# Questions for a Binder: Reading Changes Against a Methyltransferase Domain Protein

The target is the RNA 2-O ribose methyltransferase substrate binding domain-containing protein.

Target sequence: MEKVIGINPVIELLQNKSNNIEKIEIFKGMREEKLGKLKALASARNIKLFQVGKKEENSQGVVAYLSDYDYYIELGEFLEKIARDEKSIVLILDGVQDPRNFGAIIRSAEIFGVKGIIIPERNSVKINETVIKTSTGAIEHVDIVKVTNISDAIEKLKKLDFWVYGAEGSGSKYYHEEKYPNKTALVLGSEGEGIRKKVKENCDILVKIPMHGKINSLNVSVAGGIILSEIAKNLY

Starting minibinder sequence: QPFSDLFNMFQSYLQDVAENGSPSENMTLDSQERLVRKLLQAAKDELARSDVDEDEKAALRSLIPKAEMQLAIVEEEKRREAQ

This is the structural model for those sequences.
């Protein structure tokens, strides 16, 4: 069985009725005031709560068990969902493999109103316990789309009037100098390789974050948060 | 696609061309063509609306020839690169 750990991630899990929760375990030493919302949600769904004497590491005393992680939607279904939206932000990750970075990116995406995150099937992070925990439940509210070909996904977004921005240090335009359109897709690459050449060629515009220090790289989740904040400011 | 989005992108594009001689480092020729063609269609659609005031119509009539000139430049550059 797969696990979701932590108070907030489990609360968000309970609010997403599309999942199949097998049980929830609560460490018997937990304070009752922290558990009120969780217990109400579990009761409303008739989900069994078990008290346990051993606290799971990094769980805050709360663990939910699932039959599997069902967080993906198909590209065609996702595109149909957003086709009529006047304003949309879509995030595309080309080679992000660290679960902690992916979880942080999901959290930022949810906060800034991103409609979905597109990832490649190969050379990409797998959704696991760490991703779910690090997202602090945001994964329940953001669509995750696996694709075999990022360039094909970009072309389909362009047919829906998206403009595609690549976060790339070799560009000459700063991210804050852009006035982002109502339908904006952002591409983030890996810290080592950046955005792959074929994907970069599919981007409409390349933008960068100004850097003035001796260190020449920024964590991808931090870069994503900085640029998404600017895009969201333009749209909302 | 809102006209204001396309207009803002086009103004930024023109400023890059004026300052740097070419925006190609940040935009491909295909993306430049996409922008200018969408702007032209949106500007013509705006001009055809009955609720557009005369100052806005004059601005649109001034914008369209600029966009048509830029499209011709982009199309010529694409032909040259295809050789």
């Amino acid at each position: 069985m797969e696990k979701v750990i932590g108070i907030n991630p489990v609360i968000e899990l309970l609010q997403n009725k599309s999942n199949n929760i097998e049980k929830i375990e609560i460490f018997k030493g937990m304070r009752e005031e922290k558990l009120g919302k969780l217990k109400a949600l579990a009761s409303a769904r008739n989900i069994k709560l078990f008290q346990v004497g051993k606290k799971e590491e990094n769980s805050q005393g709360v663990v939910a068990y699932l039959s599997d992680y069902d967080y993906y939607i198909e590209l065609g279904e996702f595109l149909e969902k957003i086709a009529r939206d006047e304003k949309s932000i879509v995030l595309i990750l080309d080679g992000v493999q660290d679960p902690r970075n992916f979880g942080a990116i999901i959290r930022s995406a949810e906060i800034f109103g991103v409609k979905g995150i597109i990832i490649p099937e190969r050379n990409s992070v797998k959704i696991n316990e760490t991703v779910i925990k690090t997202s602090t439940g945001a994964i329940e509210h953001v669509d995750i789309v696996k694709v075999t070909n990022i360039s094909d996904a970009i072309e389909k977004l362009k047919k829906l009037d998206f403009w595609v921005y690549g976060a790339e240090g070799s560009g000459s335009k700063y991210y804050h100098e852009e006035k982002y359109p109502n339908k904006t897709a952002l591409v983030l690459g890996s810290e080592g390789e950046g955005i792959r050449k074929k994907v970069k060629e599919n981007c409409d515009i390349l933008v960068k974050i100004p850097m003035h220090g001796k260190i020449n790289s920024l964590n991808v989740s931090v870069a994503g948060g900085i640029i998404l904040s600017e895009i969201a400011k333009n749209l909302y | 696609q809102p006209f204001s989005d396309l207009f803002n992108m086009f103004q930024s594009y023109l400023q890059d061309v004026a300052e740097n001689g070419s925006p190609s480092e940040n935009m491909t020729l295909d993306s430049q063509e996409r922008l200018v063609r969408k702007l032209l269609q949106a500007a013509k659609d705006e001009l055809a609306r009955s609720d557009v005031d005369e100052d806005e119509k004059a601005a649109l009539r001034s914008l369209i020839p600029k966009a048509e000139m830029q499209l011709a430049i982009v199309e010529e550059e694409k032909r040259r690169e295809a050789q």

Nothing here was tested at the bench: the structures are computed, and every effect on binding is a model's prediction.

## Q11E with S12V

Do Q11E and S12V, made together in the binder's first helix, reduce binding to the target?

Prediction: no, they increase it. The double mutant is expected to bind better than the starting design, and it becomes the current lead.

Before the changes, Q11 has no lasting contact with the target, while S12 hydrogen-bonds to the target's K173. Afterwards, E11 only grazes the target's K179, and V12 gives up the hydrogen bond but rests against K179. Elsewhere, the binder's N26 now packs against K173. One plausible reading is that a negative charge and an apolar side chain both suit the neighborhood of K179, whose long side chain is greasy along its length and positive at its tip. The two changes arrive together, so neither can claim the gain.

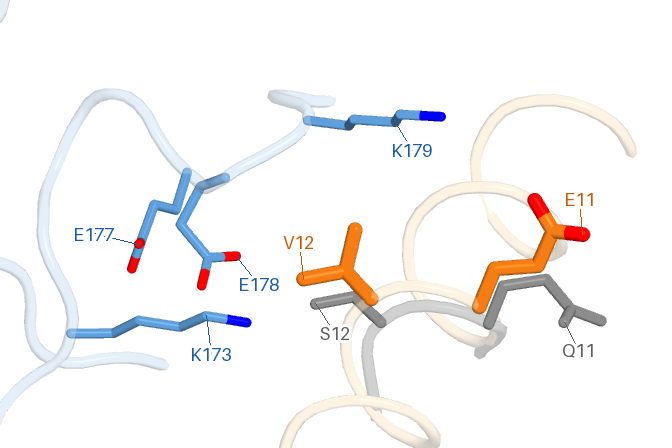
Close-up of Q11E and S12V, with the old side chains in gray, the new ones in orange, and the target's K173, E177, E178 and K179 in blue. Only one of the repeated predictions is pictured each time, with dashes for its possible hydrogen bonds; the description keeps to bonds found in a majority of the models.

## T28K

Assume T28K were introduced in the loop between the binder's first two helices. Is binding to the target predicted to drop?

Prediction: no, it stays about level. The current lead is kept.

T28 makes only glancing contact with the target's E201, C203 and D204. K28 settles more firmly against E201, a sensible match of opposite charges. Yet the binder's L6 loses its packing on the target's W163 in the same model. Perhaps the gain and the loss offset each other, though the contacts alone can't prove it.

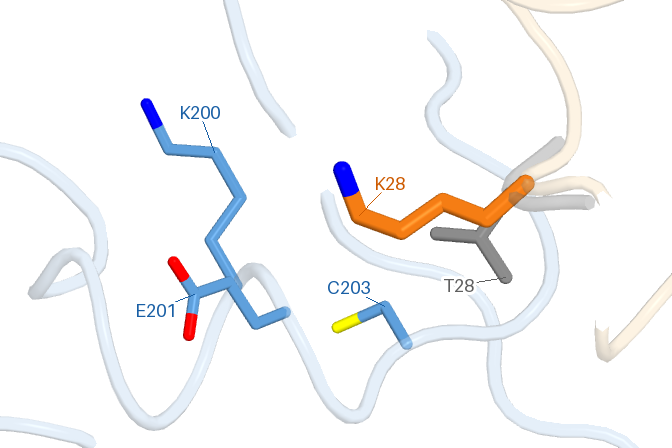
Close-up of T28K, with the target's K200, E201 and C203.

## L35Y

Is the L35Y variant a weaker or stronger partner for the target?

Prediction: weaker, and by a large margin. The current lead stands.

L35 sits in the binder's second helix and packs against the target's W163, one apolar side chain against a large aromatic one. With Y35, the model can't place the binder on the target with any confidence, so there are no new contacts to interpret. Tyrosine is bulkier than leucine and carries a polar hydroxyl; a likely explanation is that this spot has no room for the extra size, no use for the polarity, or both.

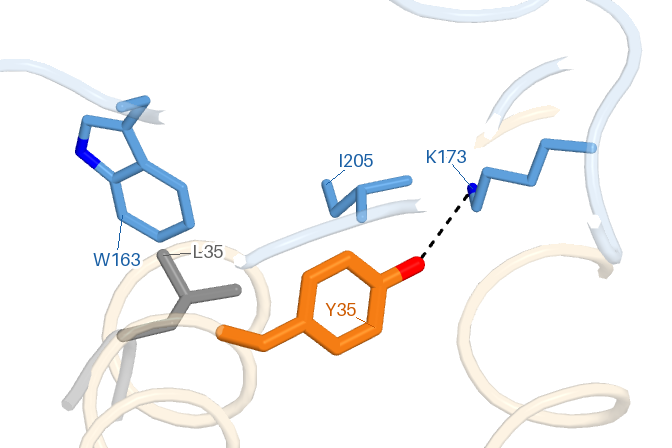
Close-up of L35Y, with the target's W163, K173 and I205.

## F10Y

Real talk: is F10Y, in the first helix, bad news for binding?

Prediction: no, it's neutral news. Binding is expected to stay about where it was, and the current lead doesn't change.

F10 has no lasting contact with the target, and neither does Y10. The change adds one hydroxyl to an aromatic ring that isn't part of the interface, so a level result is unsurprising.

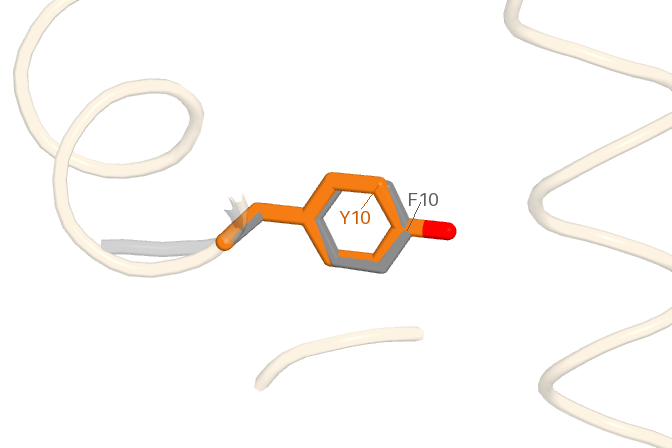
Close-up of F10Y, where no target residue is close enough to be drawn.

## N26Y

Does N26Y, in the loop after the first helix, reduce binding to the target?

Prediction: no, it increases it. The mutant is expected to improve on the current lead and takes its place.

In the previous lead, N26 packs against the target's K173, and its backbone pairs with the backbone of the target's L206. Y26 keeps both of these and adds packing against S172. The probable benefit is size: a broad aromatic side chain can cover more of this surface than a small polar one, while the backbone pairing survives the swap.

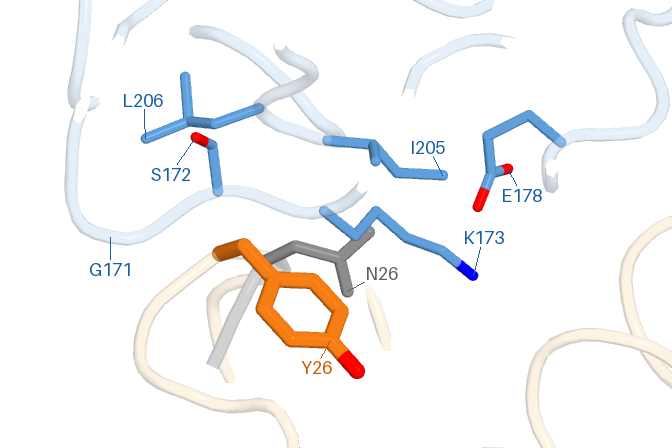
Close-up of N26Y, with the target's G171, S172, K173, E178, I205 and L206.

## N8G with T28K

Assume N8G and T28K were introduced together, one in the first helix and one in the loop. Is binding to the target predicted to drop?

Prediction: no, it stays about level. The current lead, now carrying Y26, is kept.

N8 packs on the target's K179, and G8, with no side chain to offer, hardly reaches it. V12 also loses its packing on K179. On the other side of the ledger, K28's side chain hydrogen-bonds to the backbone of the target's E201, but it also sits near K158, another positive charge. The picture is mixed, and a level result fits it, although the pair can't show what each change contributes.

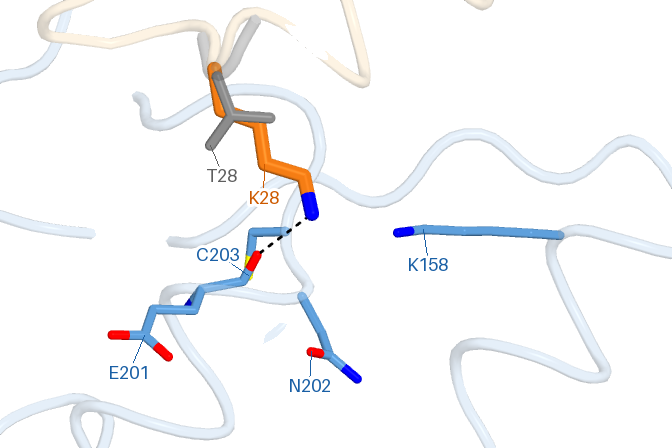
Close-up of T28K from this double mutant, with the target's K158, E201, N202 and C203.

## Q15K with I73L

Is the variant with Q15K in the first helix and I73L in the third a weaker or stronger partner for the target?

Prediction: apparently neither. The current lead remains in place.

None of the four side chains, old or new, has a lasting contact with the target. Q15K adds a positive charge and I73L merely reshapes an apolar side chain, both away from the interface. That probably explains why so little is expected to happen.

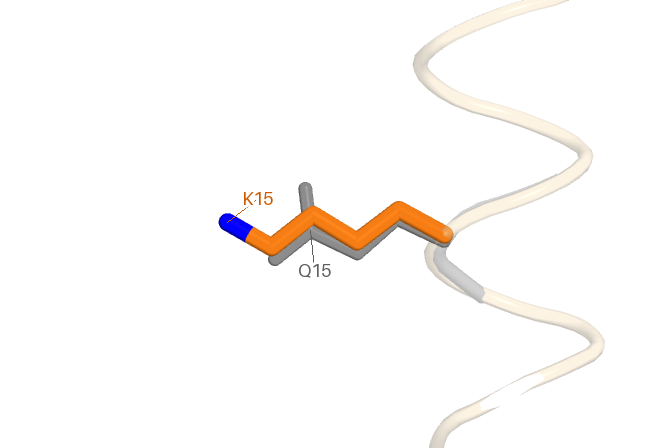
Close-up of Q15K, where no target residue is close enough to be drawn.

## Y26A

Real talk: is Y26A, in the loop, bad news for binding?

Prediction: yes, binding suffers. The mutant is expected to be plainly worse, so the current lead keeps its tyrosine.

Y26 packs against the target's S172 and K173. A26 still touches K173, keeps the backbone pairing with L206, and even gains a hydrogen bond from its own backbone to S172. The binder's S24 picks up a hydrogen bond to S172 as well, and D16 no longer sits near the like-charged E178. Despite all that, the prediction falls. The likeliest loss is the tyrosine's bulk, which the added hydrogen bonds don't seem to replace.

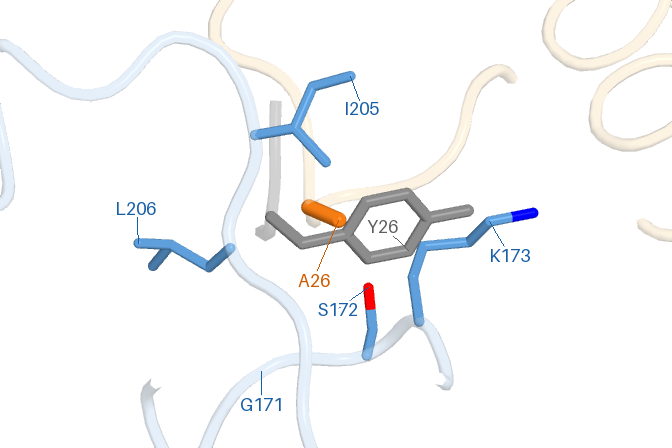
Close-up of Y26A, with the target's G171, S172, K173, I205 and L206.

## S24G

Does S24G, two positions before Y26 in the same loop, reduce binding to the target?

Prediction: yes, it reduces it, and plainly. The current lead stays.

Neither S24 nor G24 has a lasting contact with the target, so the effect must be indirect. Y26 gains backbone pairing with the target's G171 and packing on I205, and D16 moves out of the neighborhood of E178. Against this, the binder's S31 loses its hydrogen bond to the target's D204. Glycine is the most flexible residue, so a looser loop may be part of the story, but the contacts don't settle it.

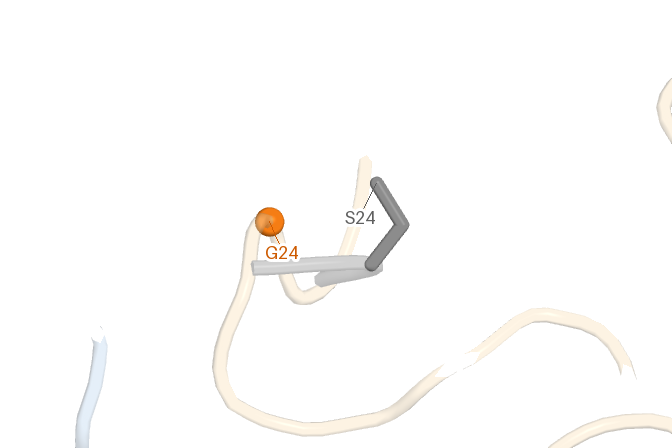
Close-up of S24G, where no target residue is close enough to be drawn.

## Q1K with R34P

Assume Q1K and R34P were introduced together, at the start of the chain and in the second helix. Is binding to the target predicted to drop?

Prediction: yes, a large drop. The current lead is untouched.

Q1 packs on the target's D161 and hydrogen-bonds to W163. R34 does much more: it packs on K158 and W163, hydrogen-bonds to the backbone of K158 and F162, and forms a salt bridge with D204. The model finds no dependable placement for the mutant. Proline has no charge to offer D204 and tends to disrupt helices, so R34P is a natural suspect. Still, the changes come as a pair, and the blame can't be assigned.

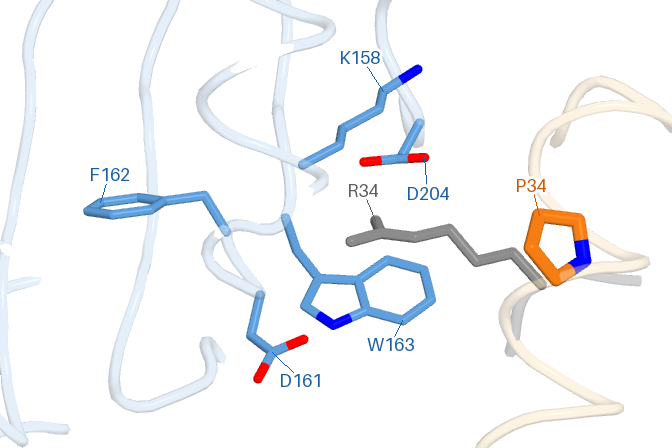
Close-up of R34P, with the variant laid onto the earlier design's pose, and the target's K158, D161, F162, W163 and D204.

## Q1W

Is the Q1W variant a weaker or stronger partner for the target?

Prediction: weaker, by a large margin. The current lead holds its place.

This time position 1 changes alone. Q1 is a modest polar residue that packs on the target's D161 and hydrogen-bonds to W163. With W1, no placement on the target is reliable enough to read. Tryptophan is far larger and mostly apolar, so it is probably a poor stand-in for glutamine beside an acidic residue.

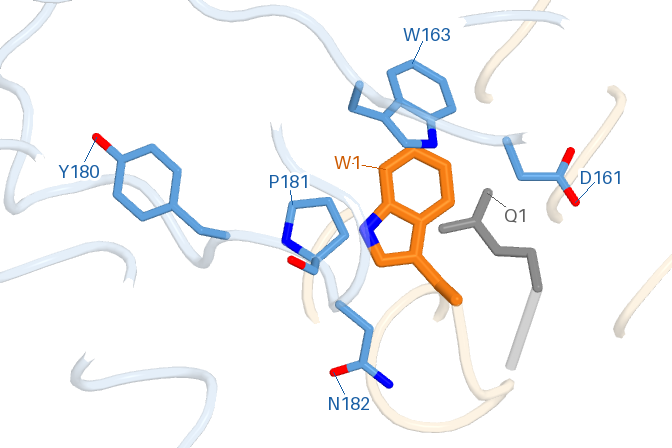
Close-up of Q1W, with the variant laid onto the earlier design's pose, and the target's D161, W163, Y180, P181 and N182.

## D16W with L35I

Real talk: are D16W and L35I, in the first and second helices, bad news for binding?

Prediction: yes, binding suffers. The double mutant is expected to be plainly worse, and the current lead is retained.

D16 forms a salt bridge with the target's K173, though it also sits near the like-charged E178. W16 swaps the salt bridge for packing on S172 and K173. I35 still packs on W163, as L35 does. Meanwhile Y26 gains packing on I205, and S31 trades its hydrogen bond to D204 for one to the backbone of C203. Losing the charge match with K173 may matter, but the result belongs to the pair.

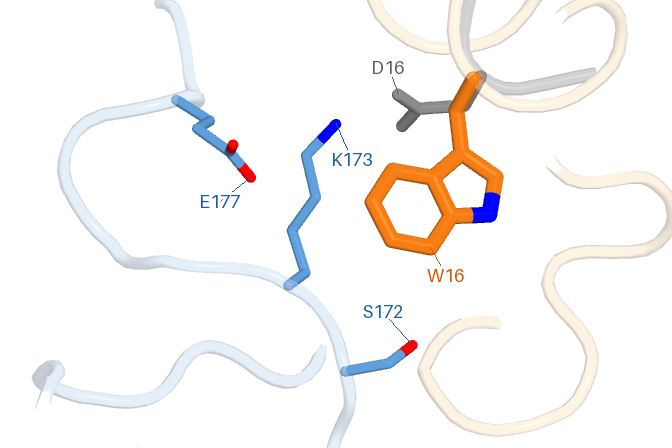
Close-up of D16W, with the target's S172, K173 and E177.

## M9E with Y26E

Do M9E, in the first helix, and Y26E, in the loop, reduce binding to the target when made together?

Prediction: yes, they reduce it severely. The current lead stays.

M9 packs on the target's W163 and P181, and Y26 on S172 and K173. The mutant has no trustworthy placement, so its contacts can't be compared. Putting a negative charge where M9 meets two largely apolar residues looks costly. Y26E is harder to judge: it could attract K173, but it gives up the aromatic ring. Which change does the greater harm remains open.

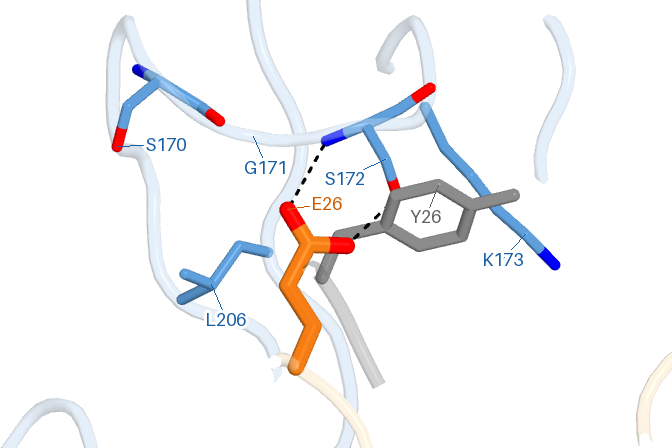
Close-up of Y26E, with the target's S170, G171, S172, K173 and L206.

## N8G

Assume N8G were introduced on its own in the first helix. Is binding to the target predicted to drop?

Prediction: no, it stays about level. The current lead doesn't change.

N8 packs on the target's K179, while G8 hardly reaches it. Losing that contact appears to cost little, which suggests that N8 contributes only modestly. The result also agrees with the earlier level outcome when N8G was paired with T28K.

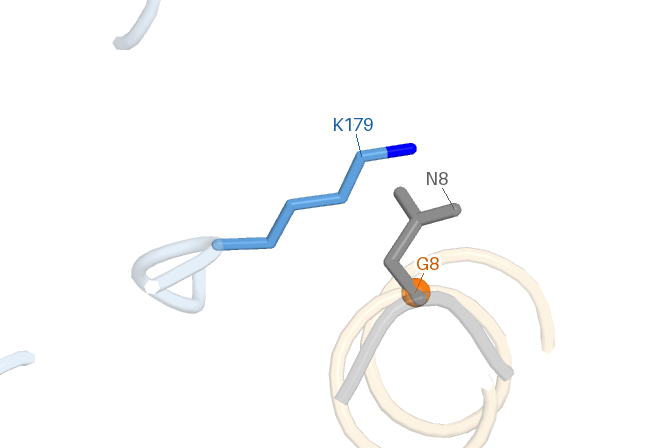
Close-up of N8G, with the target's K179.

## E11Q with Y26G

Is the variant with E11Q in the first helix and Y26G in the loop a weaker or stronger partner for the target?

Prediction: weaker, by a large margin. The current lead is kept.

E11Q restores the starting residue at a position with no lasting contact before or after. Y26G keeps the backbone pairing with the target's L206 but loses the packing on S172 and K173. The missing side chain is the more visible loss, in line with the drop expected for Y26A, yet the pair doesn't isolate it.

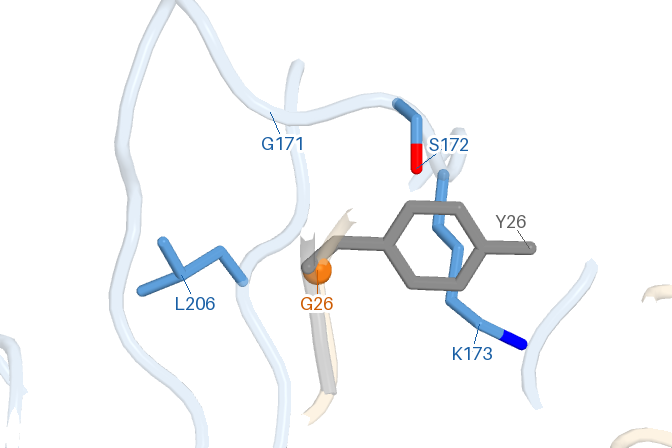
Close-up of Y26G, with the target's G171, S172, K173 and L206.

## The Overall Best

The best design is the lead that first appeared with N26Y. It differs from the starting design by Q11E, S12V and N26Y, and it is predicted to bind better than that start.

Final binder sequence: QPFSDLFNMFEVYLQDVAENGSPSEYMTLDSQERLVRKLLQAAKDELARSDVDEDEKAALRSLIPKAEMQLAIVEEEKRREAQ

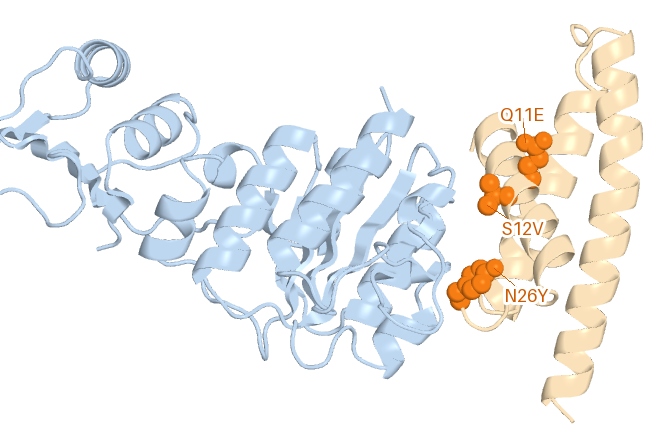
The whole final complex, with the target in pale blue, the binder in pale orange, and the side chains that differ from the start as orange spheres.

## What This Target Wants

The predictions favor an apolar center around the target's W163. The binder's L35 and M9 pack there, and L6 joins them. Leucine is the best residue tried at position 35: tyrosine alone is expected to be very harmful, and isoleucine was seen only in a losing pair. A charge at position 9 looks risky, though that too was tested only in a pair.

Around that center, charges should match. The binder's R34 and K38 meet the target's D204 and D161, and D16 meets K173. The losses involving R34 and D16 came in pairs, so they support this pattern without proving it. K38 was never changed, and neither were D5, M27 or S31, which also touch the target.

Position 26 gives the clearest lesson. It wants a large aromatic side chain against S172 and K173: tyrosine is predicted to beat asparagine and alanine, each in a direct comparison. Glycine and glutamate fared badly there too, but only alongside other changes. Nearby, S24 is better left alone, even though it doesn't touch the target.

Position 1 favors glutamine, and a bulky tryptophan should be avoided. Near K179, E11 and V12 are favored as a pair. Positions 8, 10 and 28 tolerate the changes tried, so they offer freedom but, so far, no predicted gain.